Side-chain replacements in a minibinder against an antibiotic biosynthesis monooxygenase

The target is an antibiotic biosynthesis monooxygenase from Actinomycetes.

Target sequence: MSSGPTAHASVLRHKAVPGRRDQLIEAWRRNMPEAVTDNDGHVAYVLCASFADPDELLIFQHYRSAADAQRFLGNPAYLKYLEESRDLLAGPPEVEPVEPLWSKGPVQDTVGPLNP

Starting binder sequence: SEARRRNQRLVREWAAFEETLLRLMDSYFRKAKAAGDDEEEWRRRHRENREAIDDIIDDIIDEIEAEDDGGGARRARRRARR

Predicted starting complex, target first:
Amino acid sequence: MSSGPTAHASVLRHKAVPGRRDQLIEAWRRNMPEAVTDNDGHVAYVLCASFADPDELLIFQHYRSAADAQRFLGNPAYLKYLEESRDLLAGPPEVEPVEPLWSKGPVQDTVGPLNP
Amino acid sequence: SEARRRNQRLVREWAAFEETLLRLMDSYFRKAKAAGDDEEEWRRRHRENREAIDDIIDDIIDEIEAEDDGGGARRARRRARR
């Protein structure tokens, strides 16, 4: 019996009020890096600034398991980031669950810490 | 007014976002039932996460609604519940 996708990955879009994307990134940097870095449940977390929309951030995150995804959805760092950035957000984040179909190499190796 | 209509739309959007997060938690629970947490711990975590999410989103909604009160009282008047 085939069930639906076993999605424990998502693409998120955080839309800033026009002109405020740099401030939104700063709020993210104050709150999120430690929580993500310390979370063994993340296989991948990539924060991107969109070229197509100067007010938008895109995030791909992929969890090791559905249980790890559930544990992180209420993480205090993410909720505090939303609270600190509420005047900077044009609306709520958009969340699209996805199923990764292929990635180059092990996902941890591909999206682990990258030095400039 | 257009500002009031825009704020009413934003309130609905933030409420829908909360519902989306709760649906994701339910979906992950169904998929992860034996993934290392017992059912009692998962239910406790779900309740705690729901409360934390609701508190933050209520604060956001209250700030949007306070903008309709003319700016000078743009404070979280509803943080102190009666």

All structures and binding outcomes here come from prediction, not measurement.

The first mutant makes two replacements in the binder's second helix, R45W and N49L. R45 lies against the target's R71, bringing two positive charges together, and N49 touches target G74. The calculation strongly disfavors the pair, so the starting design remains the current lead. The mutant cannot be placed reliably on the target, which leaves no contacts to show which replacement is responsible.

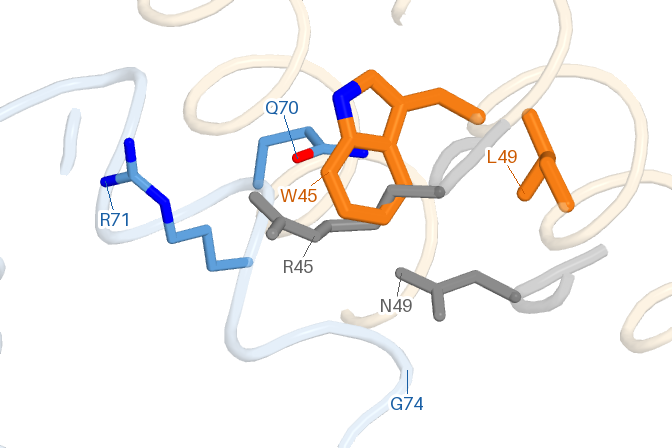
R45W and N49L overlaid on the earlier pose near target Q70, R71 and G74, with old side chains gray, new ones orange and target residues blue. Dashes in these pictures mark polar contacts in a single prediction; a bond that most other predictions lack is treated as absent in the text.

K31V shortens a lysine in the first helix that only grazes target T6 and A66. Predicted binding is essentially unchanged, and the lysine stays. Valine does settle against target A66, but that small nonpolar contact seems to bring no net gain.

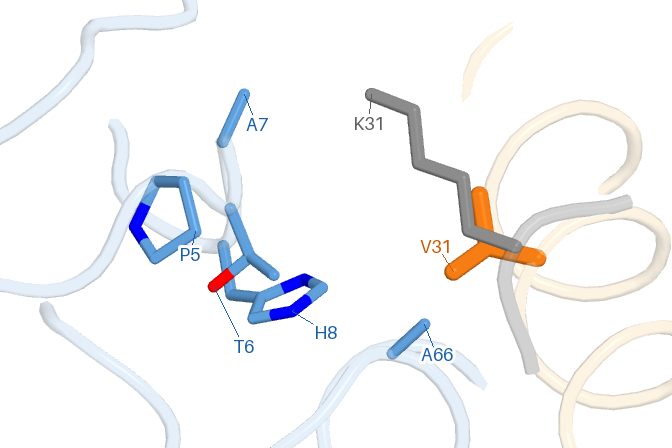
K31V beside target P5, T6, A7, H8 and A66.

M25N and Y28L both fall in the first helix. M25 rests on target L73, while Y28 spreads across target H8, A66, A69, Q70 and L73. Predicted binding is much stronger, and this mutant becomes the current lead.

N25 still meets target L73, and L28 keeps all the tyrosine's partners except that one. Elsewhere, binder L24 gains target P97, while binder W42 and N49 lose their packing on target Q70 and G74. A smaller side chain at 28 may let the helix seat better, though neither replacement can be credited alone.

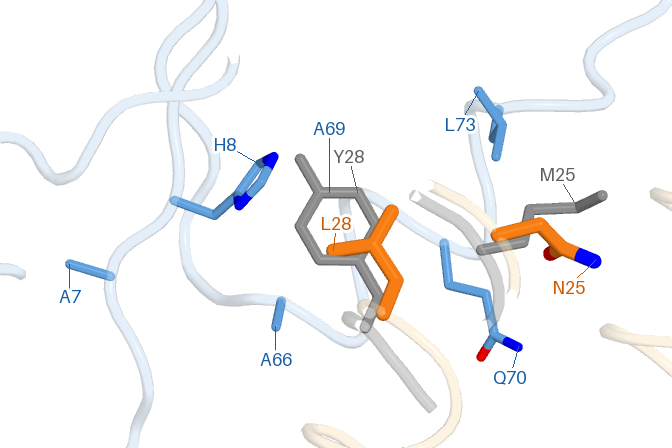
M25N and Y28L with target H8, A66, A69, Q70 and L73.

R45Q and I56T alter the second helix, where R45 now lies against target Q70 and R71, and I56 against target L79 and E83. The predicted effect is positive, and both are carried forward. Q45 keeps the arginine's partners, while T56 retains only target L79. Glutamine plausibly preserves the packing without repelling target R71, and threonine withdraws a greasy group from the charged target E83. Either or both could matter.

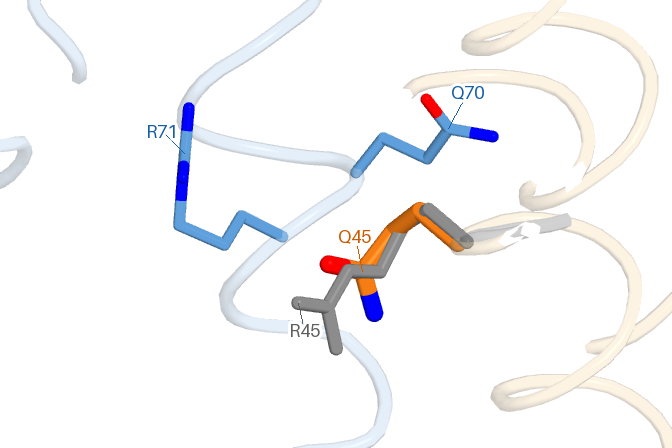
R45Q next to target Q70 and R71.

The next mutant combines N25V with E67L. N25 touches target L73, and E67, in the second helix, forms a salt bridge with target R86 while sitting near the like-charged D87. The mutant ranks lower than the current lead and is set aside. V25 still reaches target L73, but L67 has no lasting partner, and several contacts around target Q70 and R71 rearrange. Losing the charge pair with target R86 is a likely cost, although the valine may contribute.

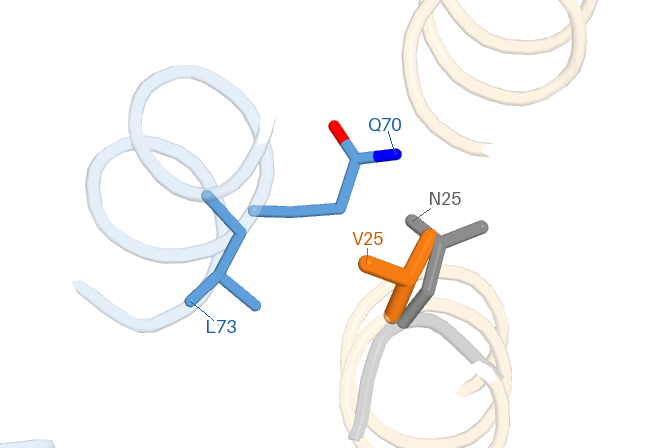
N25V with target Q70 and L73.

G36K places a lysine in the loop between the binder's helices, where the glycine makes no consistent contact with the target. The predicted effect is strongly negative, and glycine is kept. No dependable model of the complex emerges. Glycine can adopt backbone angles that other residues find costly, so the turn may need it, but the contacts offer no explanation.

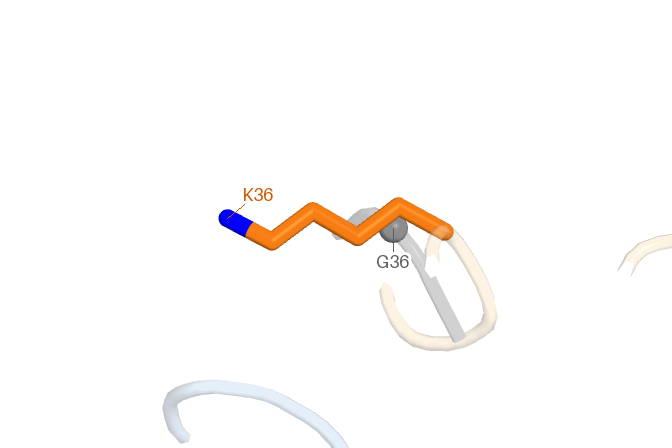
G36K overlaid on the earlier pose, with no target residue near enough to draw.

L21K and N25T sit one turn apart on the first helix. L21 only brushes target L73, whereas N25 rests against it. This mutant ranks far lower and is dropped, with its position on the target left uncertain. One possibility is that lysine brings a charge into a sheltered, nonpolar spot, but its effect cannot be separated from that of the threonine.

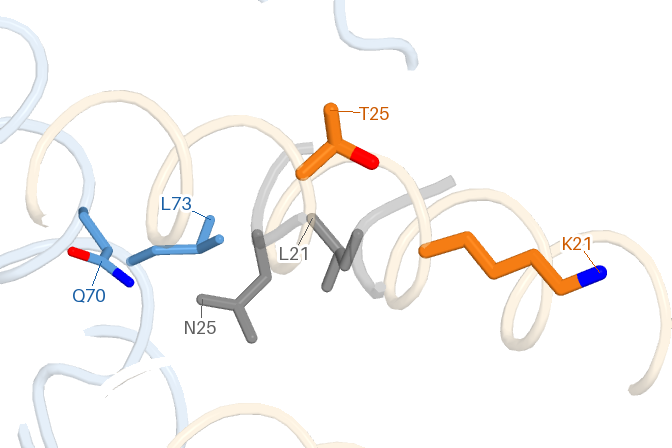
L21K and N25T overlaid on the earlier pose near target Q70 and L73.

L24M and E41N change one residue in each helix. L24 contacts target L73 and P97, and E41 makes a salt bridge with target R71. Predicted binding is about the same, so neither is adopted. Methionine keeps the leucine's partners and also reaches target V95, while N41 loses touch with the target. Either both replacements matter little, or a gain from one offsets a loss from the other.

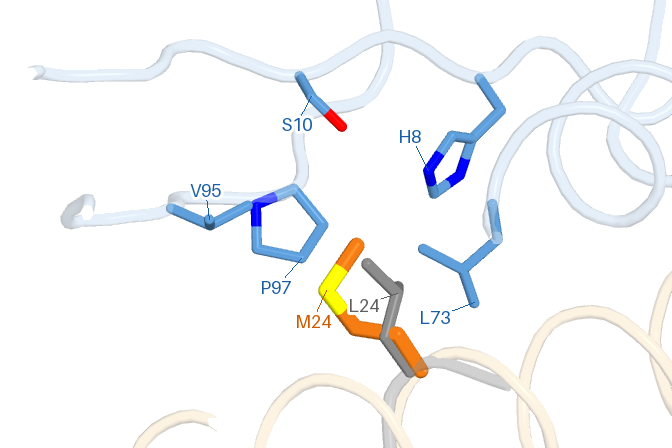
L24M among target H8, S10, L73, V95 and P97.

L28F and T56M enlarge two interface residues. L28 fits against target H8, A66, A69 and Q70, and T56 against target L79. Predicted binding is weaker, and the current lead stands.

F28 gives up target H8 and A66 for L73, while M56 adds target L82. Binder L24 also loses target L73 and P97, and binder E41 loses its salt bridge. The ring may be too bulky for the first helix to sit well, which would fit the earlier gain when tyrosine left this position.

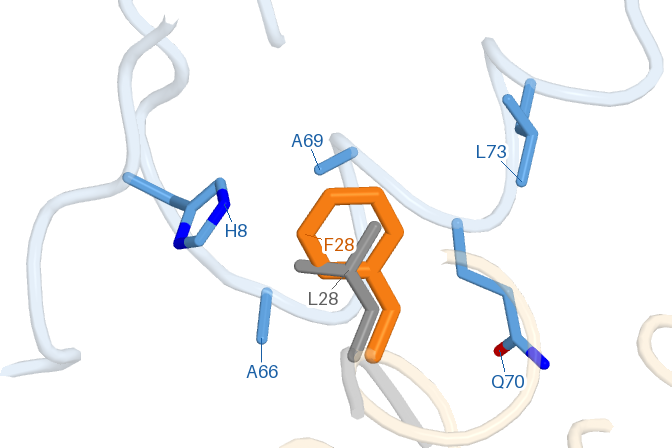
L28F with target H8, A66, A69, Q70 and L73.

I60E puts an acid in the second helix, where isoleucine lies across target L82, E83 and R86. The calculation disfavors it, and I60 stays. Glutamate holds on only to target R86, and the contacts of binder F17 with target L82 and binder I64 with target R86 disappear. Despite the nearby arginine, this site appears to prefer nonpolar packing, and target E83 may also repel the new charge.

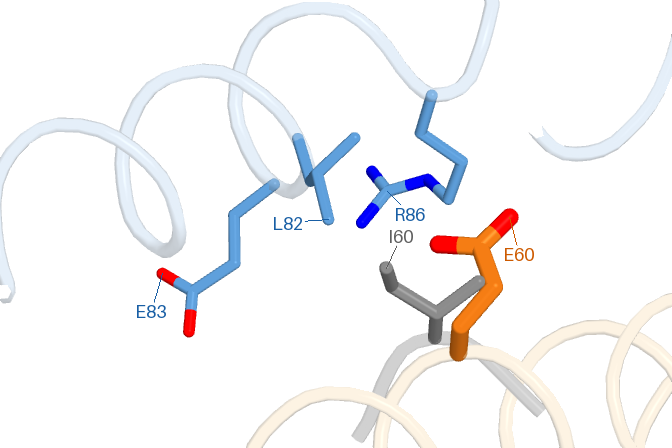
I60E facing target L82, E83 and R86.

W42I replaces a tryptophan early in the second helix that leans on target A67 and R71 and makes a backbone hydrogen bond to target Q70. Predicted binding is improved, making this mutant the current lead.

I42 keeps the backbone bond but sheds the ring's packing. Binder K31 now hydrogen-bonds to target H8, and binder D37 meets target A67, although the salt bridge from binder E41 to target R71 is lost. Removing the large ring probably lets this end of the binder settle more comfortably, so a side chain with fewer contacts of its own can still help.

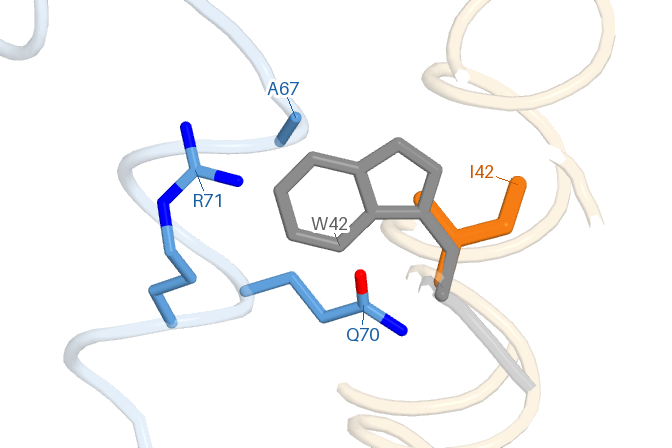
W42I beside target A67, Q70 and R71.

H46Y lies one turn further along the second helix, where histidine makes only glancing contact with target Q70. The predicted effect is neutral, and histidine is retained. Tyrosine skims the same residue just as lightly, suggesting that this position is peripheral to the interface.

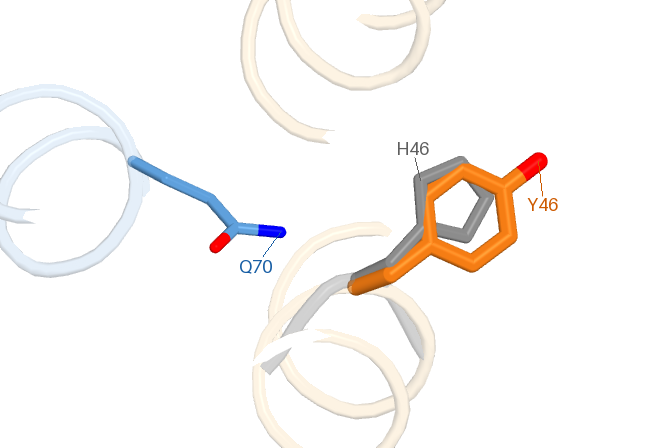
H46Y near target Q70.

W14S and E63W remove a tryptophan from the first helix and add one to the second. W14 covers target R86 and the loop residues L89, G91, P92 and P93, while E63 forms a salt bridge with target R86. Predicted binding is reduced, and neither replacement is kept.

S14 scarcely reaches target P92. W63 lies against target R86 and D87 but cannot form a salt bridge, and binder I64 and E67 lose their hold on R86 too. Both the uncovered loop and the lost charge pairs could account for the drop.

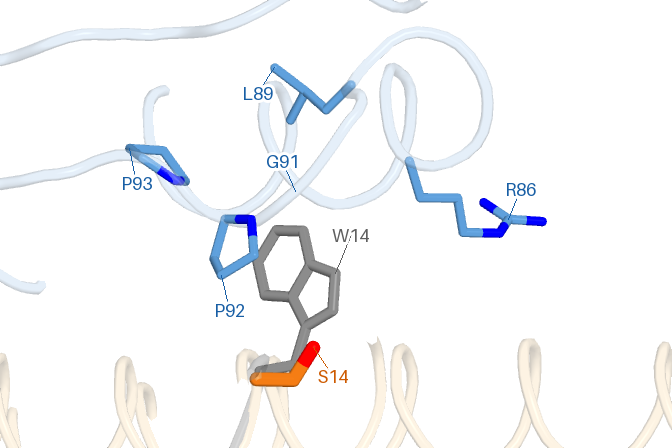
W14S with target R86, L89, G91, P92 and P93.

W14F puts a smaller aromatic ring at that same loop-covering position, and comes with A32Y, at a first-helix alanine that touches target A67. Predicted binding is much weaker, so the current lead is unchanged.

F14 reaches only target G91 and P92. Y32 keeps target A67 and hydrogen-bonds to target R71, but binder D37 loses its contact with A67. Poorer loop coverage and crowding at 32 are both plausible causes. Because the accompanying replacements differ, this does not show that phenylalanine is worse than serine at 14.

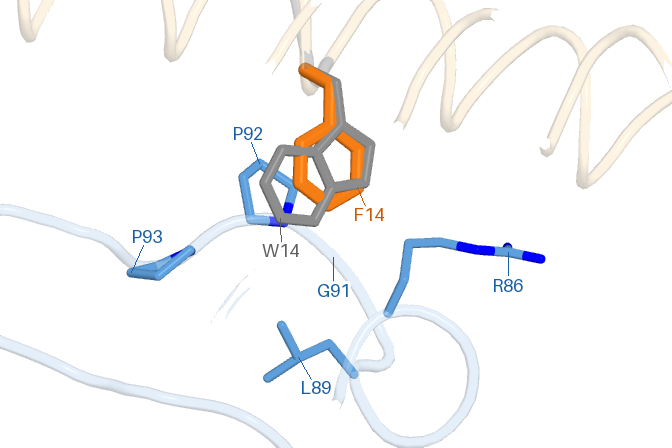
W14F with target R86, L89, G91, P92 and P93.

A80R changes the binder's tail, where alanine has no regular partner on the target. The mutant ranks about level with the current lead and is not taken up. Arginine finds no partner either, as expected for a position away from the interface.

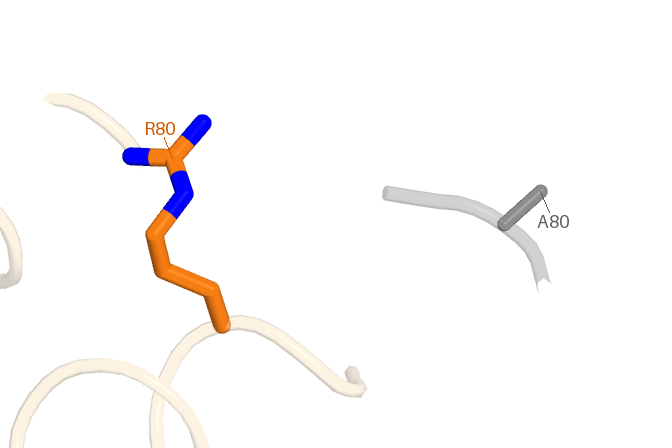
A80R with the old binder overlaid on the new pose and no target residue near enough to draw.

Another mutant pairs L28F with I60L. L28 sits against target H8, A66, A69 and Q70, and I60 against target L82, E83 and R86. The predicted effect is negative, and both are rejected.

F28 again trades target H8 and A66 for L73, and binder L24 again loses its packing. L60 touches only target R86, which binder W14 no longer reaches. The repeated pattern points to excess bulk at 28, and isoleucine's shape may matter at 60, but the two effects are not separated.

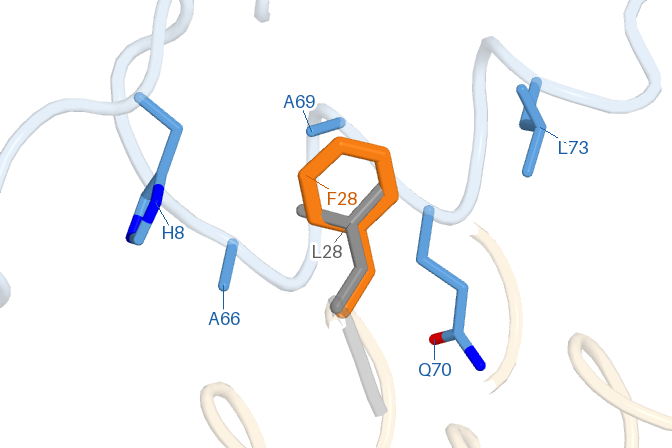
L28F, in the mutant that also carries I60L, with target H8, A66, A69, Q70 and L73.

The best design overall carries M25N, Y28L, W42I, R45Q and I56T. It ranks far higher than the start, and its interface is predicted with confidence.

Best binder sequence: SEARRRNQRLVREWAAFEETLLRLNDSLFRKAKAAGDDEEEIRRQHRENREAIDDTIDDIIDEIEAEDDGGGARRARRRARR

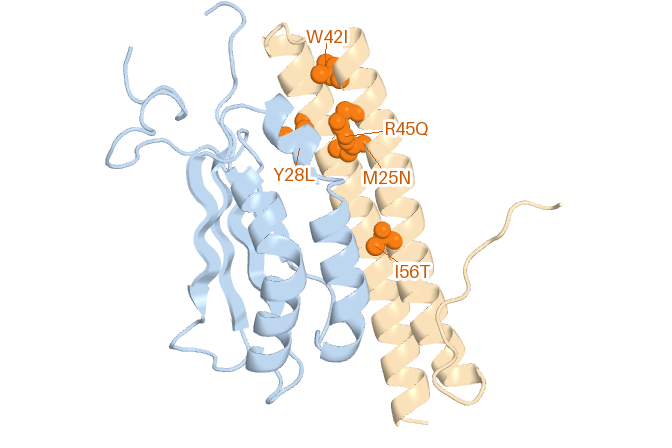
The whole complex, with the target pale blue, the binder pale orange and side chains that differ from the start as orange spheres.

For this target, the predictions favor two helices with carefully sized side chains. On the binder's first helix, that means tryptophan at 14 across the target loop from L89 to P93, supported by binder F17 on target P92, P93 and V95. Leucine or methionine at 24 covers target L73 and P97, and leucine at 28, alongside asparagine at 25, fits the patch around target H8, A66 and Q70.

On the second helix, the predictions favor isoleucine over tryptophan at 42, and neutral glutamine at 45 beside target R71 together with a small threonine at 56 on target L79. Isoleucine at 60 spans target L82, E83 and R86, while glutamates at 63 and 67 pair with that arginine.

They argue against lysine in place of the loop glycine at 36 and against an acid at 60. Less certainly, since these come from paired replacements, they also disfavor shrinking residue 14, placing a charge at 21, removing the acids at 63 or 67, and putting aromatic bulk at 28, 32 or 45.